The target was a SnoaL-like domain-containing protein.

Target sequence: MTMPAMPAAVMKFFAASQSADADAWADAFAVDGVFHDPIGEPPIVGRPAIREFIASVLPNFRLFLGLTPREAHTVGNSVAVCWSGAAVTTTGTPVNWSGINVYDLDDDGLIHEARAYFNRAIFQAQLDR

Starting minibinder sequence: MTLREKLRKRKEELEKVMAEFAEMSEEHLDEYAELFFKGRKRALEYVKEVLKDEDADEETLEFLLDVVDDWIEVFQNFFELAEEIEEEEE

Here is the predicted structure of the unmutated complex.
């Protein structure tokens, strides 16, 4: 499986998720960046809030393996990525999910807005197995 | 070959490619490479735990085998790109 080509901040988003590194993950965003995770939930606004959100989610897993980009397309400062996620719950249960993220980058190449598309109910059902 | 035996072999291959990556990047390890390395080290420790657990089920073994296979490919693609860059600079 070949890693798709992506702008640096988007690469950092995925690499930080795979390291379960909330600080590095949030640093992929602009200071005033916005994260919809997923679309349909209240957005998380600003790098400090994004870091806090990520830091609150990661401890719920025995092993958070992160998101793996499978396909990516870049048009100007807009990047669309198909990804799959993998994790192990605190009880040892494997979790797989997938989705699509669309990123808008600012002039400094940082993520100004990230919109995640995945079914939260389906994801939660895997966590509850 | 059993799923457990396959996972053990692929874990050993991942350890090998990670060691090669660490040697190549010793002086020039950038932030993204450090993040990739960190994530894989965390996963390798979990795979070692699972391989010691005789009660680990086939779903867990298949899951980890897929994860390890994906990660070996990522490092191999990274090595191939590095070789192409060196050849172009000559």
């Amino acid at each position: 499986m070949t890693m798709p080509a992506m702008p640096a901040a988007v690469m950092k988003f995925f690499a930080a998720s795979q390291s379960a590194d909330a600080d590095a993950w949030a640093d992929a965003f602009a200071v005033d960046g916005v994260f919809h995770d997923p679309i349909g939930e209240p957005p998380i606004v600003g790098r400090p809030a994004i870091r806090e959100f990520i830091a609150s989610v990661l401890p719920n897993f025995r092993l958070f393996l992160g998101l793996t980009p499978r396909e990516a397309h870049t048009v100007g400062n807009s990047v669309a990525v198909c990804w799959s996620g993998a994790a192990v719950t605190t009880t040892g249960t494997p979790v797989n999910w997938s989705g699509i993220n669309v990123y808008d980058l600012d002039d400094d190449g940082l993520i100004h807005e990230a919109r995640a598309y995945f079914n939260r109910a389906i994801f939660q059902a895997q966590l509850d197995r | 070959m059993t799923l457990r035996e396959k996972l053990r072999k692929r874990k050993e291959e991942l350890e090998k490619v990670m060691a090669e990556f660490a040697e190549m990047s010793e002086e020039h390890l950038d932030e993204y490479a450090e993040l990739f390395f960190k994530g894989r080290k965390r996963a390798l420790e979990y795979v070692k735990e699972v391989l010691k657990d005789e009660d680990a089920d086939e779903e867990t073994l298949e899951f980890l085998l897929d994860v390890v296979d994906d990660w070996i490919e990522v490092f191999q693609n990274f090595f191939e790109l590095a070789e192409e860059i060196e050849e172009e600079e000559e």

Every structure and binding effect described here was predicted by computation, not measured.

The first step, p.Val17Ala, left predicted binding essentially unchanged. Position 17 lay in the binder's first helix, where neither valine nor the smaller alanine made a lasting contact with the target. A hydrogen bond from binder Asn77 to the backbone of target Met1 disappeared at no evident cost. The starting design remained the parent, the design on which the next mutations were made.

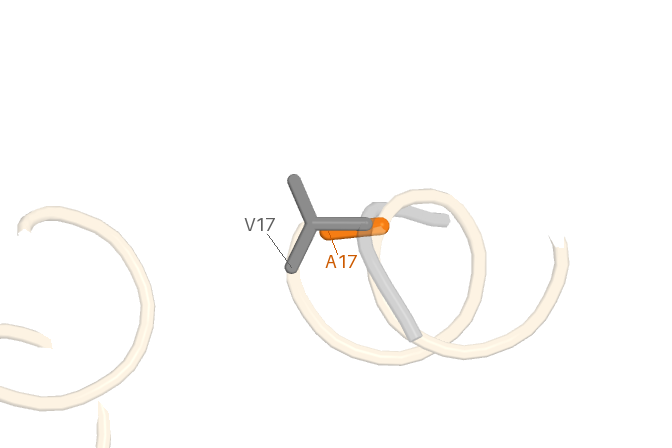
Close-up of p.Val17Ala, with the old side chain gray and the new one orange; target residues, blue in close-ups, are too distant to appear here. Only one of the repeated predictions is pictured each time, with dashes for its possible hydrogen bonds; some don't hold up in repeat predictions, and the text doesn't count them.

The double mutation p.Glu31Asp/p.Gly39Phe, in the second helix, was computed to be unfavorable. Binder Glu31 had rested against target Lys12 and formed a salt bridge with it, whereas the shorter aspartate did neither. Gly39 had only grazed the target, and the phenylalanine now pressed on target Ser19 and Ala20, while binder Leu35 and Lys38 lost some packing nearby. The ring may have crowded its neighbors, but this step could not separate the two mutations. The pair was dropped.

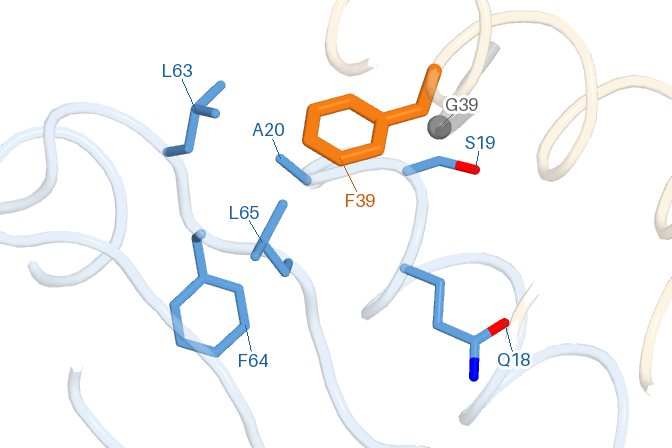
The p.Gly39Phe mutation beside target Gln18, Ser19, Ala20 and Leu63 to Leu65.

With p.Phe78Leu, in the third helix, predicted binding was stronger. Neither side chain touched the target consistently in this comparison, yet binder Phe36 and Trp71 both gained packing against target Gln18, while binder Asn77 lost its hydrogen bond to target Met1. The benefit was probably indirect, with the smaller leucine perhaps letting the helices settle differently against the target. This design became the parent.

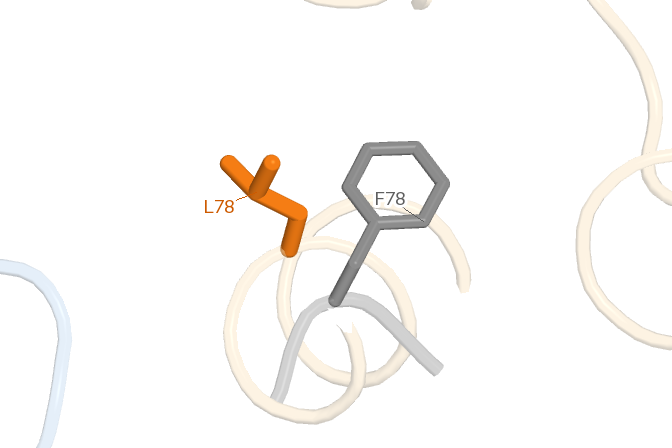
The site of p.Phe78Leu, with no target residue near enough to draw.

Next, p.Tyr46Glu made the design far less likely to bind, by the model. In the second helix, the tyrosine had covered target Arg62, Leu63 and Val88, a largely nonpolar patch on the strands. The mutant could not be placed reliably on the target, so its contacts were unknown. Trading a broad ring for a charged group that is costly to bury plausibly removed an anchor. The parent was kept.

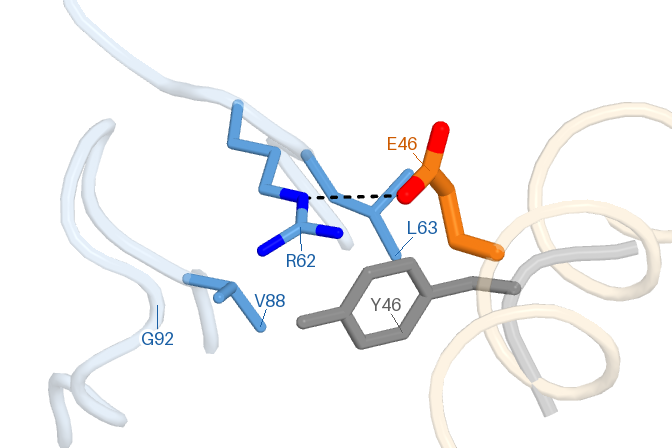
The p.Tyr46Glu mutation with target Arg62, Leu63, Val88 and Gly92.

Predicted binding was much weaker after p.Glu31Arg/p.Tyr32Leu, and neither mutation was retained. Arginine gave up the salt bridge to target Lys12 and put a like charge near it. Binder Tyr32 had spanned Ala8, Met11 and Lys12 on a target helix, but leucine reached only Met11. Packing on target Gln18 and Ser19 also diminished. The charge reversal, the smaller side chain at 32, or both could have been responsible.

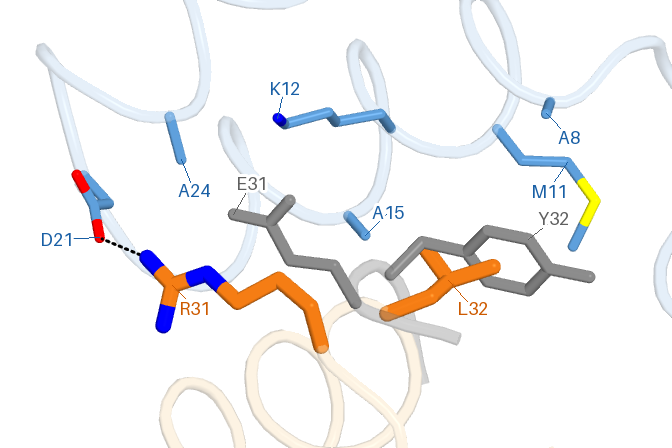
The p.Glu31Arg/p.Tyr32Leu pair near target Ala8, Met11, Lys12 and Ala15.

The step p.Arg42Glu/p.Tyr46Glu was computed to be strongly unfavorable and was discarded. In the parent's second helix, Arg42 had donated hydrogen bonds to the backbone of target Gln18 and Phe64, which a glutamate side chain cannot normally do, and had leaned on target Ser19. No dependable bound arrangement emerged for the mutant. Because p.Tyr46Glu had been so damaging alone, this result said little about position 42 itself.

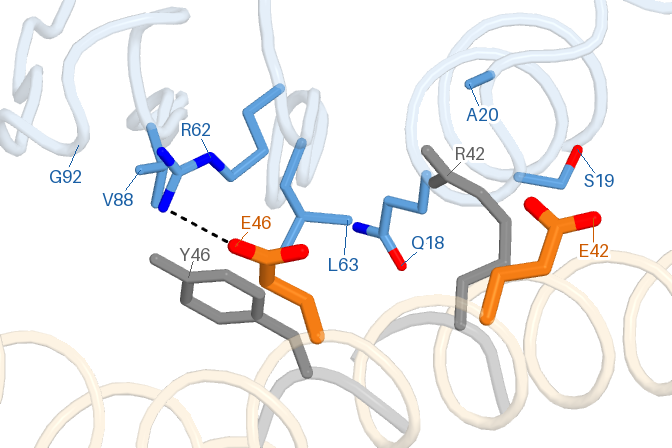
The p.Arg42Glu/p.Tyr46Glu pair with target residues including Gln18, Ser19, Arg62, Leu63 and Val88.

Exchanging one isomer for another, p.Leu35Ile weakened predicted binding. From the second helix, leucine had nestled among target Ala15, Ala16, Ser19, Asp21 and Ala24. Isoleucine kept only the packing with Ala15 and Ala24, and new backbone hydrogen bonds to target Ser19 did not make up for the losses. Branching closer to the backbone apparently suited this surface of small residues less well, so leucine stayed.

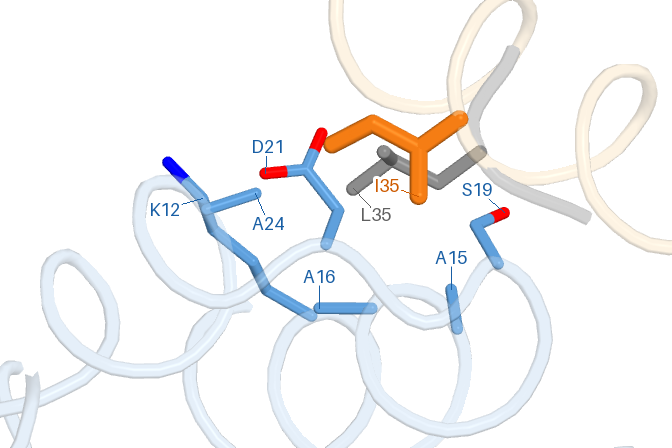
The p.Leu35Ile mutation among target Lys12, Ala15, Ala16, Ser19, Asp21 and Ala24.

By the model, p.Arg42Phe left the design much less likely to bind. Phenylalanine could not replace arginine's hydrogen bonds to the backbone of target Gln18 and Phe64, and it merely brushed target Ser19 and Leu63. Binder Trp71 also lost contact with target Gln18. This single mutation suggested that the site called for a long hydrogen bond donor and that bulk was no substitute. Arg42 was retained.

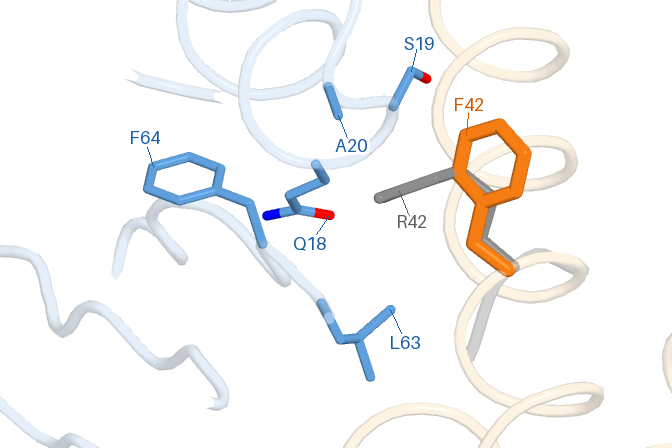
The p.Arg42Phe mutation alongside target Gln18, Ser19, Ala20, Leu63 and Phe64.

Tried on its own, p.Glu31Asp was computed to be favorable. Aspartate lost glutamate's packing against target Lys12 but this time held the salt bridge, and binder Trp71 gained a hydrogen bond to target Thr68. A shorter acid may sacrifice less flexibility in making the same ion pair. The result cast suspicion on p.Gly39Phe in the earlier double mutation, although the parent had changed since then. Asp31 joined Leu78 in the new parent.

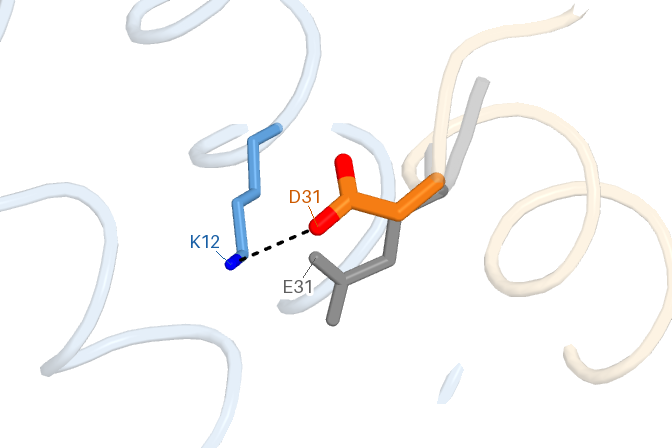
The p.Glu31Asp mutation opposite target Lys12.

Two aromatic rings entered the third helix with p.Val74Phe/p.Asn77Phe, and predicted binding became far weaker. Position 74 still touched target Met3, while position 77 moved from target Thr2 to Met3 and Met11. Elsewhere, binder Phe63 lost target Ala87, and binder Trp71 lost its bond to target Thr68. The added bulk may have shifted the helix, though neither ring could be blamed individually. Both were rejected.

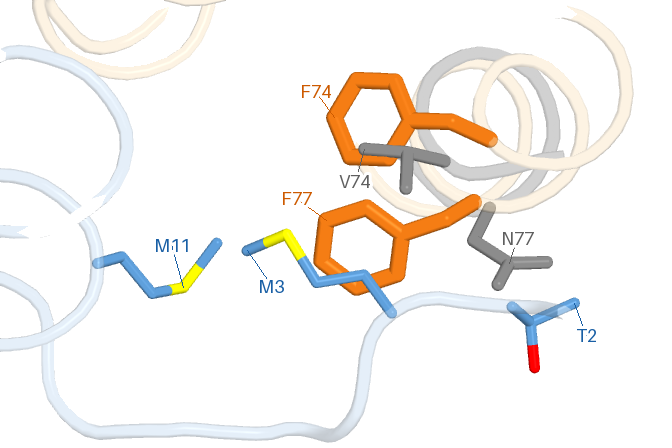
The p.Val74Phe/p.Asn77Phe pair beside target Thr2, Met3 and Met11.

The mutation p.Leu81Ile was computed to be neutral, and the parent stood. At this position late in the third helix, neither residue engaged the target steadily, and no other contacts changed. The same swap had been costly at binder position 35, suggesting that side chain shape mattered more where it had to match the target.

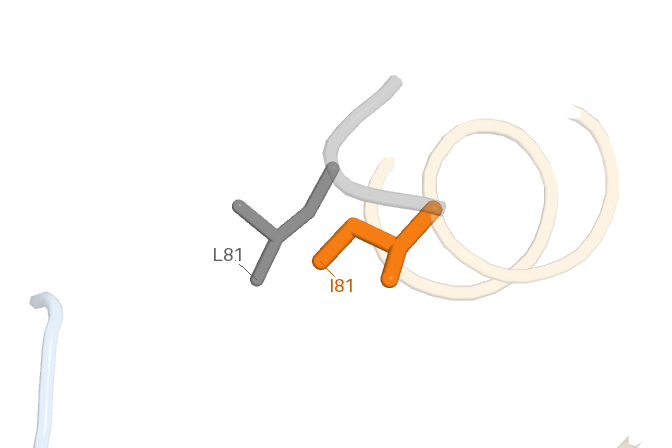
The site of p.Leu81Ile, with no target residue within drawing distance.

After p.Phe36Val/p.Tyr46Leu, the model judged binding far less likely. In the second helix, Phe36 had lain against target Met3, Ala15 and Gln18, whereas valine hardly reached the surface. Leu46 preserved contact with target Leu63 and Val88 but not Arg62. Binder Asp31 and Tyr32 also let go of target Lys12, and new backbone hydrogen bonds to target Ser19 did not compensate. Shrinking two aromatic residues together probably loosened the helix's fit, and the pair was set aside.

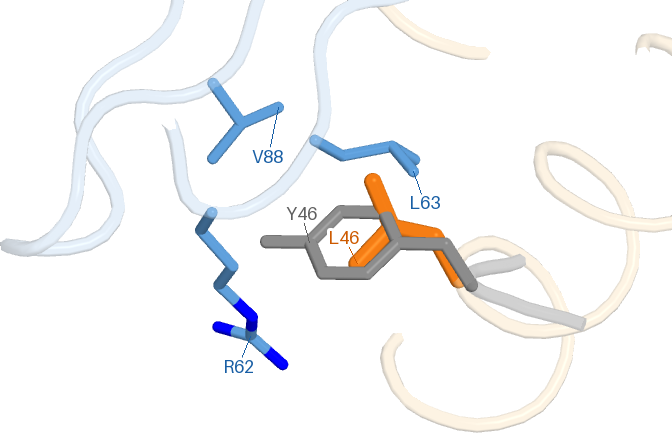
The p.Tyr46Leu mutation facing target Arg62, Leu63 and Val88.

The next step, p.Asp31Ile, gave weaker predicted binding and was not carried forward. Isoleucine had no charge with which to pair with target Lys12 and found no other stable contact. Binder Leu35 lost its packing on that lysine too. Together with the earlier variants, this pointed to a preference for an acid at position 31.

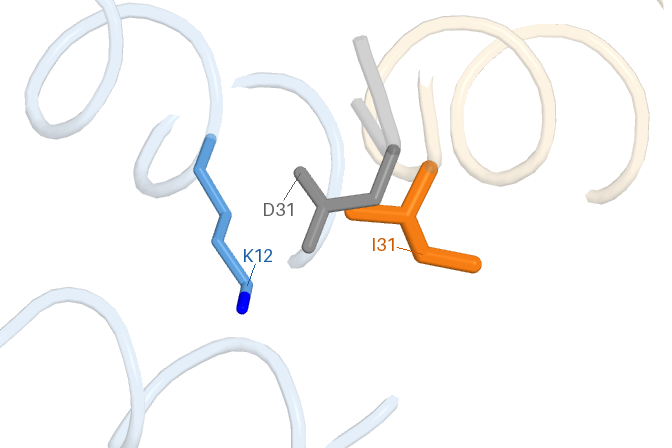
The p.Asp31Ile mutation next to target Lys12.

In the third helix, p.Val67Ala was computed to be unfavorable. Valine had sat against target Leu65, which alanine scarcely reached. Binder Arg42 also lost both backbone hydrogen bonds and its contact with target Ser19, so this small hydrophobic contact may have helped hold the neighboring helix in place. The parent kept its valine.

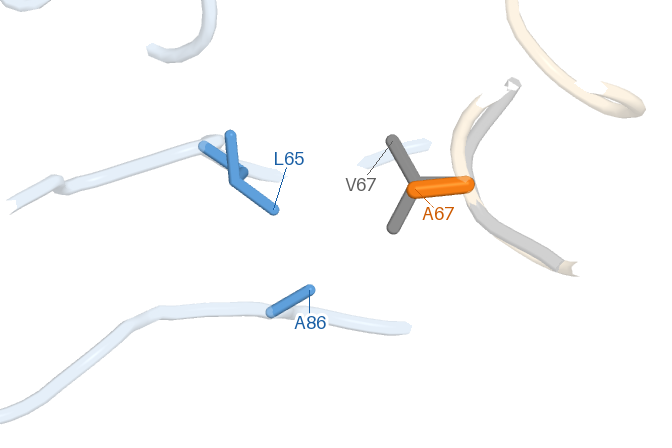
The p.Val67Ala mutation with target Leu65 and Ala86.

Predicted binding fell sharply with p.Tyr32Gln. Glutamine still touched target Met11 and Lys12, and it replaced packing on target Ala8 with a hydrogen bond to that residue's backbone. However, binder Asp31 and Leu35 both lost their hold on target Lys12. The ring seemed to offer a broad surface, and support for its neighbors, that a flexible polar chain could not. Tyr32 stayed.

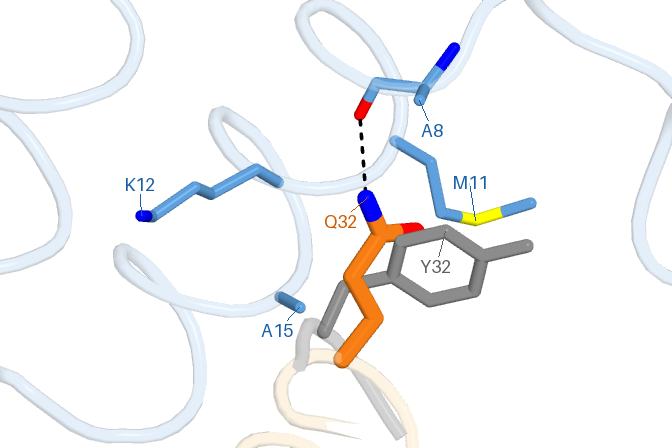
The p.Tyr32Gln mutation near target Ala8, Met11, Lys12 and Ala15.

Shortening two third-helix side chains with p.Glu73Asp/p.Asn77Ser made binding less likely, by the model. Aspartate preserved glutamate's packing and backbone hydrogen bond with target Met1, while serine largely lost asparagine's contact with target Thr2. Farther off, binder Asp31 lost its salt bridge and binder Trp71 parted from target Gln18 and Thr68. The local contacts did not readily explain those losses, and neither mutation was adopted.

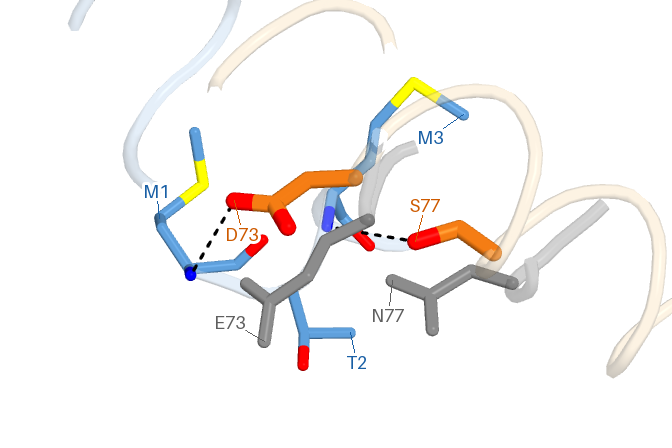
The p.Glu73Asp/p.Asn77Ser pair by target Met1, Thr2 and Met3.

With p.Asp57Ser/p.Trp71Arg, predicted binding was stronger. Position 57, in a binder loop, had no persistent target contact before or after. In the third helix, Trp71 had packed against target Gln18 and Leu65 and hydrogen bonded to target Thr68. Arginine kept the Gln18 contact and bonded instead to the backbone of Leu65, while binder Lys38 lost its salt bridge to target Asp21. The new backbone bond was a plausible source of the gain, but neither mutation was tested alone. Both were kept.

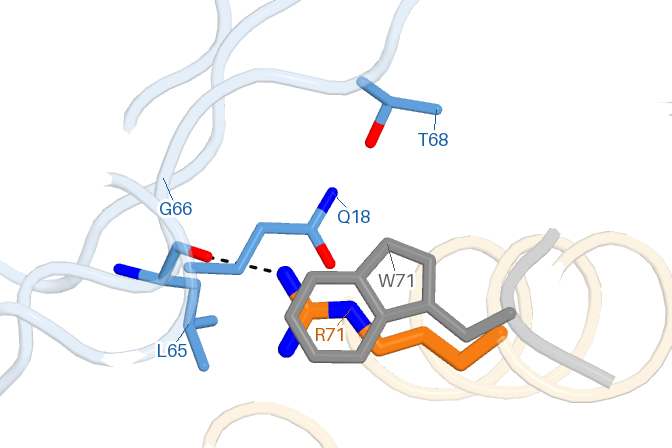
The p.Trp71Arg mutation with target Gln18, Leu65, Gly66 and Thr68.

The best design overall therefore carried p.Glu31Asp/p.Asp57Ser/p.Trp71Arg/p.Phe78Leu. Its predicted binding was far stronger than that of the starting design, and its interface was modelled with confidence.

Final minibinder sequence: MTLREKLRKRKEELEKVMAEFAEMSEEHLDDYAELFFKGRKRALEYVKEVLKDEDASEETLEFLLDVVDDRIEVFQNLFELAEEIEEEEE

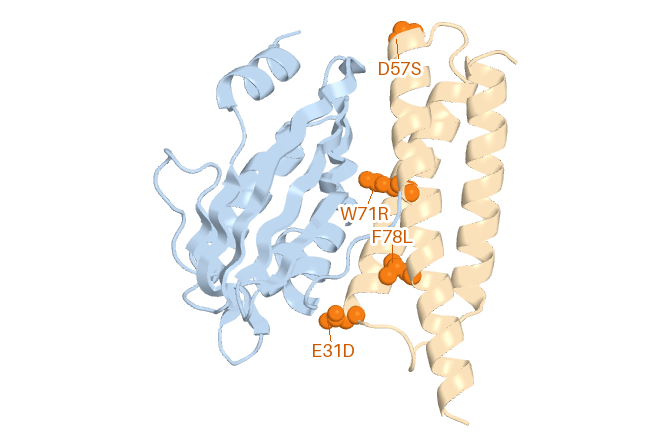
The whole final complex, with the target pale blue, the binder pale orange and the side chains that differ from the start as orange spheres.

Against this target, the predictions favored two binder helices with closely fitted nonpolar side chains. On the target's helical side, that meant an aromatic residue at binder position 32 and leucine at 35, with Phe36 alongside, though Phe36 was changed only in a pair. On the target's strands, it meant tyrosine at binder position 46 and valine at 67. Binder Phe63 also packed widely there but was never varied.

Around this packing, the predictions favored an acid at binder position 31, preferably aspartate, to meet target Lys12, and arginine at 42 to bond to the target backbone. Binder Arg71 played a similar role and was favored together with Ser57. Leucine was preferred to phenylalanine at binder position 78, and it touched target Met3 in the final complex.

The predictions argued against glutamate at binder position 46, phenylalanine at 42, isoleucine at 31 or 35, and smaller side chains at 32 or 67. Combinations that put large rings at 39 or at 74 and 77, or that shortened 73 and 77, also fared poorly. In the model, a newly gained contact seldom paid for disturbing those already in place.